# Fitting a minibinder to the polar loops of orotate phosphoribosyltransferase

How does a helical binder grip a site rich in backbone amides, hydroxyls and charges? On orotate phosphoribosyltransferase, any such group that gets buried gives up water and needs a replacement partner. All structures and outcomes here are a model's predictions, plausible but untested by experiment.

Target sequence: MTNSETLAMFKSSGALLDGHFKLTSGRHSNSYFQCAKVLQYPEYLSAICGEIAAHFRDSGITTVISPAIGGIVVGTEVGRQLGVKTIFAERKEGTMMIRRGFSIDPSEQVLVVEDVITTGGSVVEVMEQVKAAGATVAGVASVVDRSNGKVKLADKQFSLLMMEVVSYAPEECPLCKEGLPIDAPGSRSNAQG

Starting binder, 63 residues: MSPLEEFVIKLTQFYLENKDKFSPEERRRFLKIIQILETLVIMLDYGGYDYDYYYEEFEELLQ

Co-folded model of the target and the binder:
């Protein structure tokens, strides 16, 4: 898939909104991004995860692991397409852990899958759980890398969409200069509760 | 990219480059700090109910 085809999926699903948004930081943005909204559509989920699976098909992956919760949906579909088991790590009292009776055999080649890489912290925690089990981290994948490639976690790393979150100081915001009304992010969904 | 987000990316890279110099306990503490800061970065980029969702996550990490 091309970058423009990927962006079209994000826009048609409502995962990427165009507008004039005031973020909690006080900064302004011309977009508002929620990856989970593209993933709710099975045809988009299948296409997105197909790109990830194709990238890693020759890597000998035996297990996919994801950090809960955001990574589980992507990890499960990638594992389905690779034909391998999927598990997840979850935080218990602040610590990322493999629970539920899941285990990783030391002989395994493990793909770590996230929906969005922001700064990489959750992925690093999961990678360390894989290594603590004695297994190999064969790669890292995500749907979105919002660092636009600044976050480097593994030798083999793939993200379907590389993007940088655009934000402006209010005094420099071009949308303010155009006089466009500003929304608080999530204002349309506040009535939904 | 916000200055805080840039800092947390650099902090994560510093950890990855130097983790073999840390004890297991030091690694755990460092990763907890990184995750708290990552959650803060995300939380500051959202508003409305999205902010509330990530704020709950942030509070859990502080426990």

Every substitution was made in the binder, and each round was built on and compared with the running best.

## Around the target's Thr118–Ser122 segment

Round 1 was Ile9Ser + Tyr49Phe. Ile9, on the first helix, packed against the target's Thr119 and Val151, while loop residue Tyr49 grazed its Gln34 and Gly186. With this pair adopted, the complex was predicted to be far less stable. No reliable pose emerged, perhaps because serine was too small and polar to fill isoleucine's place.

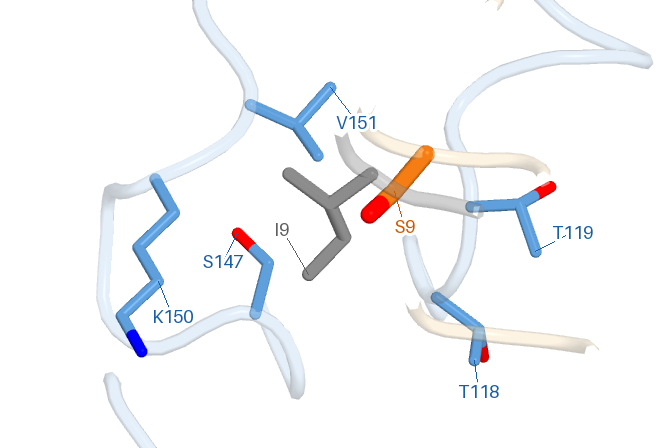
Ile9Ser near target Thr119 and Val151, with the old side chain gray, the new one orange and target residues blue. Each close-up shows one of several predicted models, with close polar atoms joined by dashes; some don't hold up in repeat predictions, and the text doesn't count them.

Round 2 was Ile9Val + Glu38Arg. Glu38, on the second helix, hydrogen-bonded to the target's backbone from Thr119 through Ser122, and to the Thr119 side chain. With these substitutions, predicted affinity fell sharply. The binder could not be placed convincingly. A run of backbone NH groups suits a carboxylate and probably rejected arginine, although the shorter valine may have contributed.

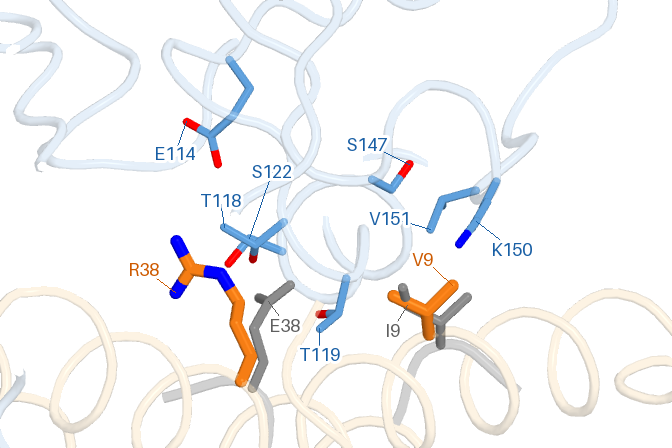
Glu38Arg and Ile9Val near target Thr119, Ser122 and Val151.

Round 3 combined Val8Ile + Tyr49Phe. Val8, on the first helix, rested on the target's Thr119. Once this variant was adopted, the binder was expected to bind much more loosely. Its position became uncertain. Isoleucine may have crowded Thr119, but Tyr49Phe, shared with round 1, was also a suspect.

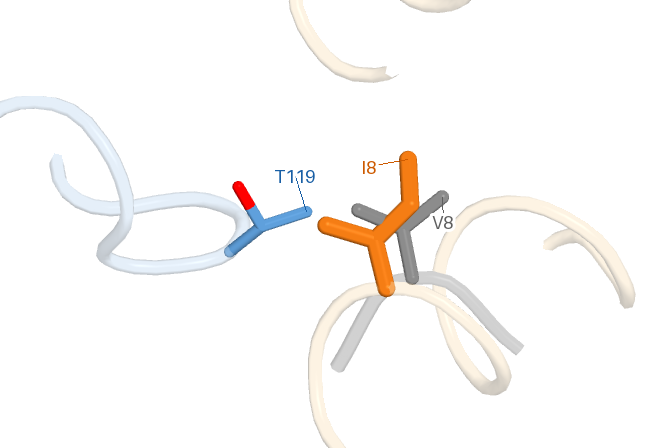
Val8Ile beside target Thr119.

Round 4 tried Ile34Leu + Glu38Gln, both on the second helix. Ile34 only brushed the target's Gly121, near Glu38's hydrogen bonds. Assuming both changes, the modelled complex was less stable. Leu34 made no lasting contact. Gln38 bonded to the target's Thr119, Gly121 and Ser122 but lost the Thr119 and Gly120 backbone, and binder Asp45 lost its salt bridge to target Arg146. A neutral amide seemed only a partial replacement for the carboxylate.

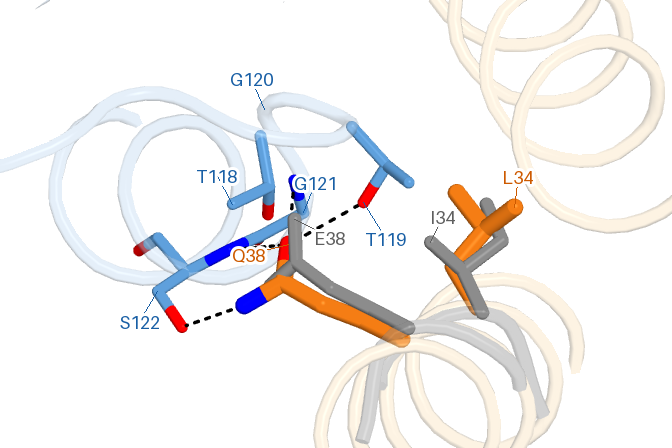
Glu38Gln and Ile34Leu beside target residues Thr118 through Ser122.

Round 5 paired Leu31His + Glu38Asn. Leu31, earlier on the helix carrying Glu38, lay against the target's Glu125. With this pair, computed affinity dropped steeply. No dependable pose remained. Asparagine lacks both glutamate's charge and its reach, a plausible cause, though histidine's share was unknown.

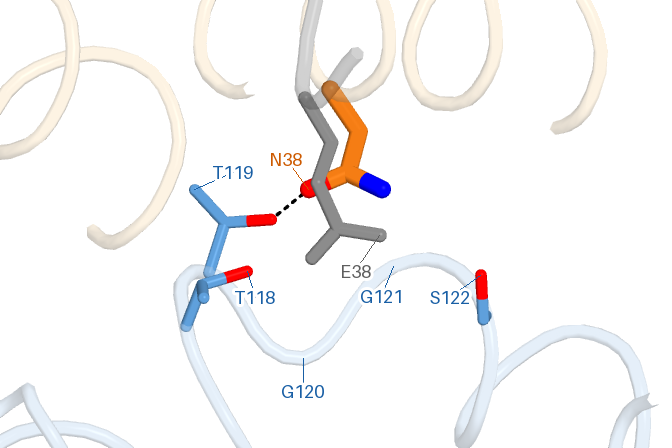
Glu38Asn beside target residues Thr118 through Ser122.

Round 6 was Glu38Pro + Ile42Thr. Ile42, a turn beyond the hydrogen-bonding Glu38, packed on the target's Thr118. Once these were in place, predicted binding was far looser. The model found no trustworthy arrangement. Proline removed the carboxylate and probably distorted the helix, while threonine offered less nonpolar surface.

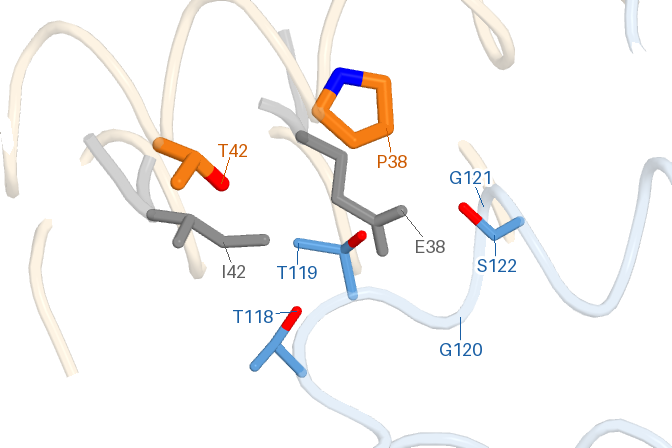
Glu38Pro and Ile42Thr near target residues Thr118 through Ser122.

## The target's Thr24–Ser25 loop and Glu125 helix

Round 7 made Tyr51Asp + Leu61Met in the third helix. Tyr51 packed on the target's Thr24, and Leu61 skimmed its Gly94. Assuming both substitutions, the complex was predicted to be about as stable as before. Asp51 just reached the target's Thr24 and Ser187, while Met61 packed on its Arg91. Either these contacts mattered little or the changes offset each other. The starting design remained the running best.

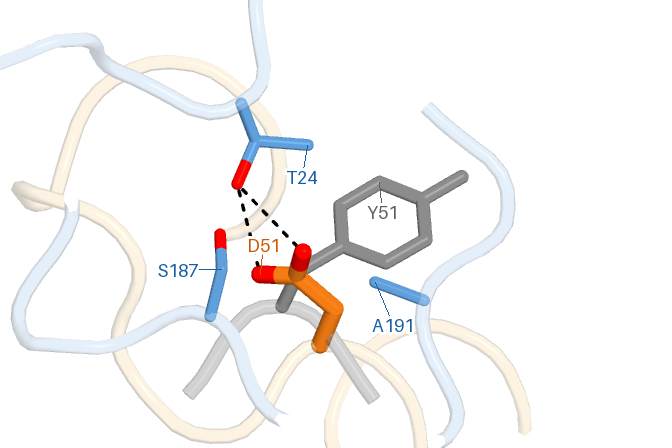
Tyr51Asp near target Thr24 and Ser187.

Round 8 was Leu44Glu + Tyr49Glu. Leu44, late in the second helix, made backbone-to-backbone hydrogen bonds with the target's Thr24 and Ser25 and packed on Ser25. Tyr49 had only glancing contacts. With these glutamates, predicted affinity rose, and both were carried forward. Glu44 kept those interactions and added a bond from its backbone to Ser25, while Glu49 had no steady partner. Glutamate may have suited these polar surroundings better, but neither change was tested alone.

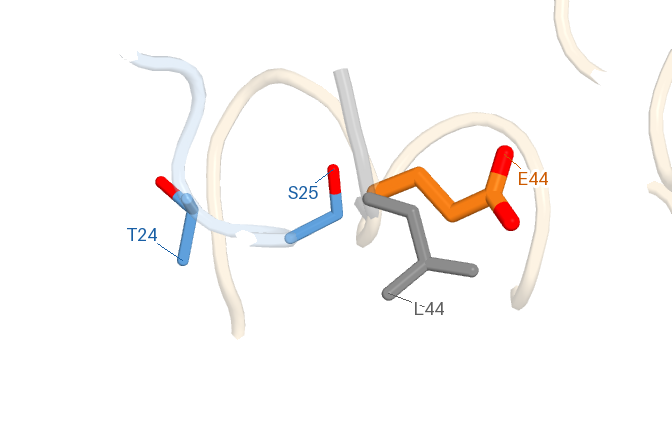
Leu44Glu beside target Thr24 and Ser25.

Round 9 introduced Gln35Ile + Met43Ile on the second helix. Gln35 now packed on the target's Arg91 and Glu125, and Met43 grazed its Thr24. Once this variant was adopted, the binder was predicted to bind more tightly, making it the running best. Ile35 packed on the target's Gly121 and Glu125, Ile43 stayed marginal, and binder Tyr15 regained a hydrogen bond to target Glu128. Isoleucine plausibly fitted the surface left open by glycine's missing side chain, though the credit belonged to the pair.

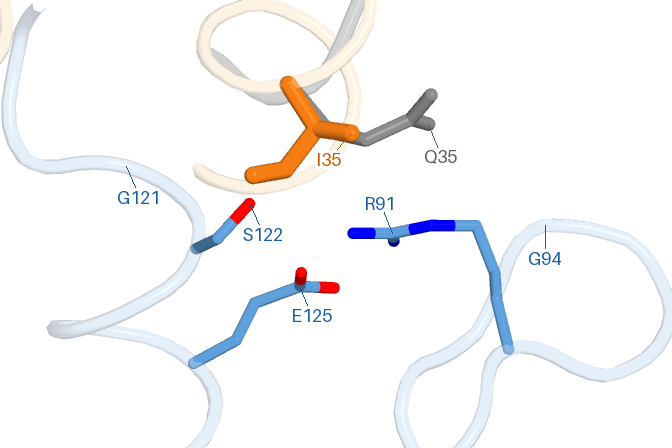
Gln35Ile among target Arg91, Gly121 and Glu125.

## The binder's loop near target Tyr32 and Gln34

Round 10 tested Glu6Lys + Asp50Tyr. Glu6, on the first helix, had no steady target contact. Neither did loop residue Asp50, which had bonded to the target's Tyr32 and Gln34 in the starting design. Assuming these changes, the modelled complex was far less stable. Lys6 found no partner, Tyr50 brushed target Ala36, and binder Tyr46 stopped packing on target Phe33. These small contact changes hardly explained so large a loss.

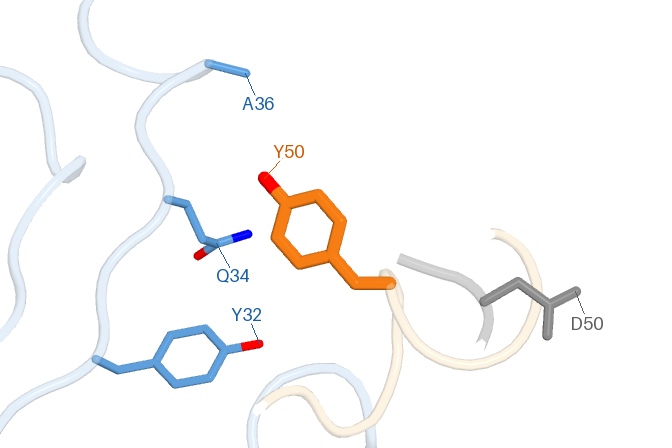
Asp50Tyr near target Tyr32, Gln34 and Ala36, with the old binder laid onto the new pose.

Round 11 was Thr39His + Gly47Asp. Thr39, on the second helix, had no regular partner, while the backbone of loop residue Gly47 bonded to the target's Thr24. With this pair, expected affinity fell. His39 grazed target Arg91. Asp47 lost the hydrogen bond and only skimmed the target's Thr24, Tyr32, Pro185 and Gly186. The turn may have needed glycine's conformational freedom.

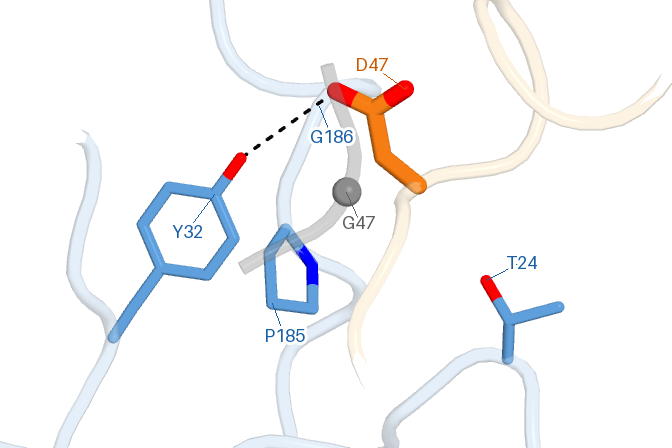
Gly47Asp near target Thr24, Tyr32, Pro185 and Gly186, with the old binder laid onto the new pose.

Round 12 combined Arg29Glu + Asp50Tyr. Arg29, on the second helix, lacked a steady target contact, as did Asp50. Once these were adopted, modelled binding was much looser. Glu29 stayed unengaged, and Tyr50 barely reached target Gln34. Two large losses alongside different partners implicated Asp50Tyr. Aspartate may have helped start the third helix, something the contacts could not show.

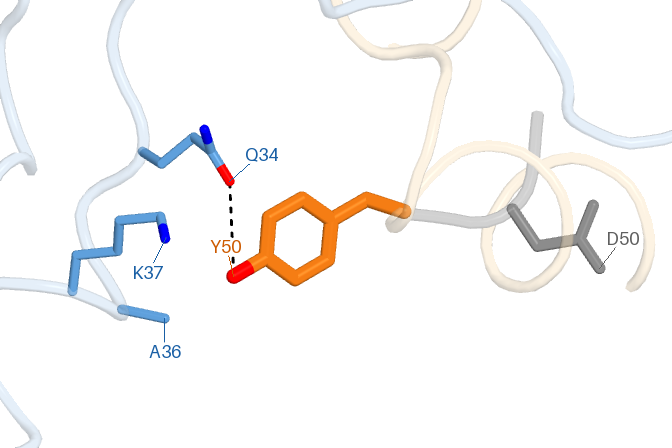
Asp50Tyr near target Gln34, Ala36 and Lys37, with the old binder laid onto the new pose.

## Packing against target Val124, Leu153 and Phe33

Round 13 tried Leu31Phe + Lys32Glu on the second helix. Leu31 now packed on the target's Val124, and Lys32 had no lasting contact. Assuming both substitutions, the complex was predicted to be less stable. Phe31 reached the target's Val124 and Glu125, and Glu32 found no partner. However, binder Met1 and Glu44 lost backbone bonds to target Val165 and Thr24, respectively. The larger ring may have nudged the binder, or the charge reversal may have disfavored this acidic patch.

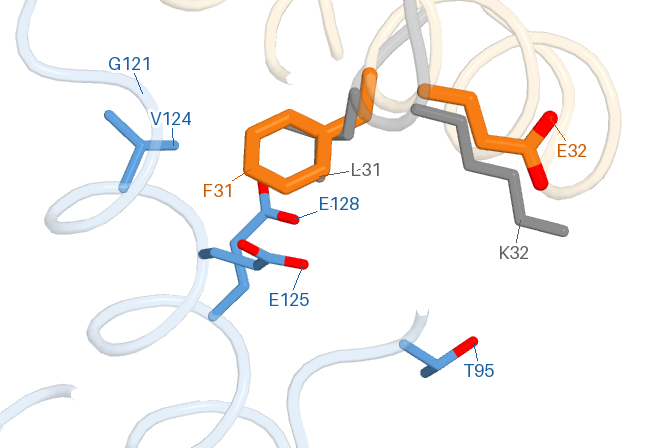
Leu31Phe and Lys32Glu near target Val124, Glu125 and Glu128.

Round 14 was Leu16Phe + Glu44Pro. Leu16, on the first helix, packed on the target's Val124 and Leu153, while Glu44's backbone paired with its Thr24 and Ser25. With these changes, computed affinity plunged. The pose shifted: Phe16 traded Val124 for target Met127, Pro44 kept only Thr24, and binder Glu5 and Asp45 lost their salt bridges to target Arg146. Either the bulkier ring or proline, rigid and lacking a backbone NH, could have been responsible.

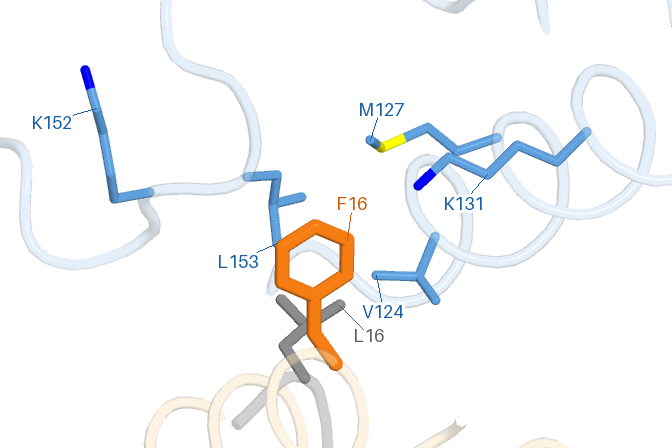
Leu16Phe near target Val124, Met127 and Leu153.

Round 15 paired Ile9Thr + Tyr46Met. Ile9 now packed on the target's Thr119, Lys150 and Val151. Tyr46, ending the second helix, packed on the target's Tyr32 and Phe33 and hydrogen-bonded to the Phe33 backbone. Once this variant was adopted, predicted binding was far looser. Thr9 lost Thr119, and Met46 only bonded to target Thr24 through its backbone. Losing both isoleucine's bulk and tyrosine's ring and hydroxyl probably weakened separate anchors.

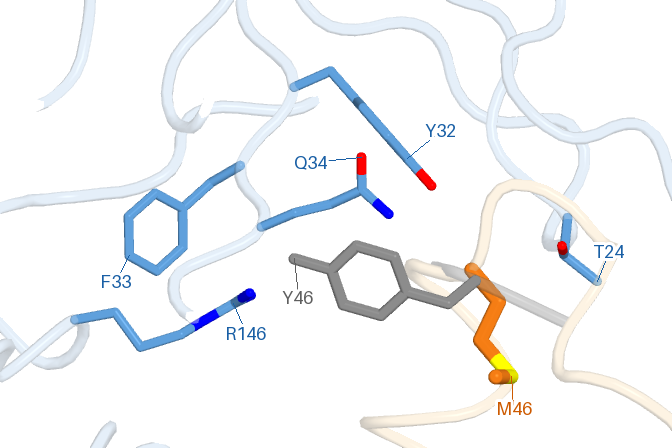
Tyr46Met near target Thr24, Tyr32 and Phe33.

## What the site asks of a binder

The overall best came from round 9 and carried Gln35Ile + Met43Ile + Leu44Glu + Tyr49Glu. It was predicted to bind far better than the starting design, with a confidently modelled interface.

Final binder: MSPLEEFVIKLTQFYLENKDKFSPEERRRFLKIIIILETLVIIEDYGGEDYDYYYEEFEELLQ

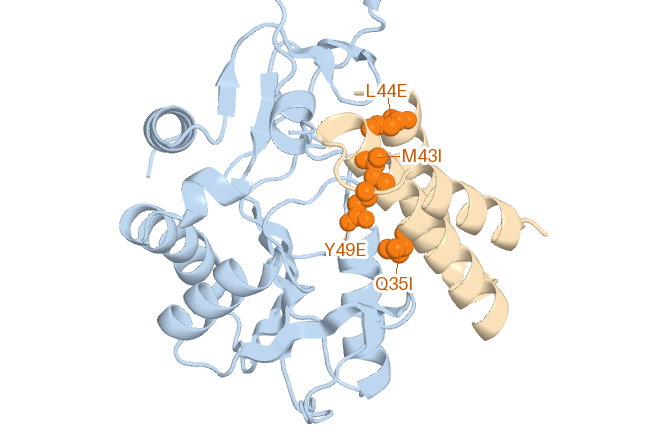
The final complex, with the target pale blue, the binder pale orange and side chains that differ from the start as orange spheres.

Substitutions came in pairs, so individual preferences remain inferences. The predictions most consistently favored binder Glu38, with its carboxylate against the target's Thr119–Ser122 backbone. Around it they favored aliphatic side chains: Val8 and Ile9 on target Thr119, Leu16 and Leu31 on target Val124, and Ile35 on target Gly121.

They also favored keeping binder Glu5 and Asp45 paired with target Arg146, Tyr46 against target Tyr32 and Phe33, and the backbone of Glu44 and Gly47 bonded to the target's Thr24 loop. Glutamate at binder position 49 and aspartate at 50 fared well without steady contacts.

In the binder, the predictions argued against replacing Glu38 or Gly47, shrinking Ile9, putting proline in the second helix, and introducing phenylalanine at 16, 31 or 49 or tyrosine at 50.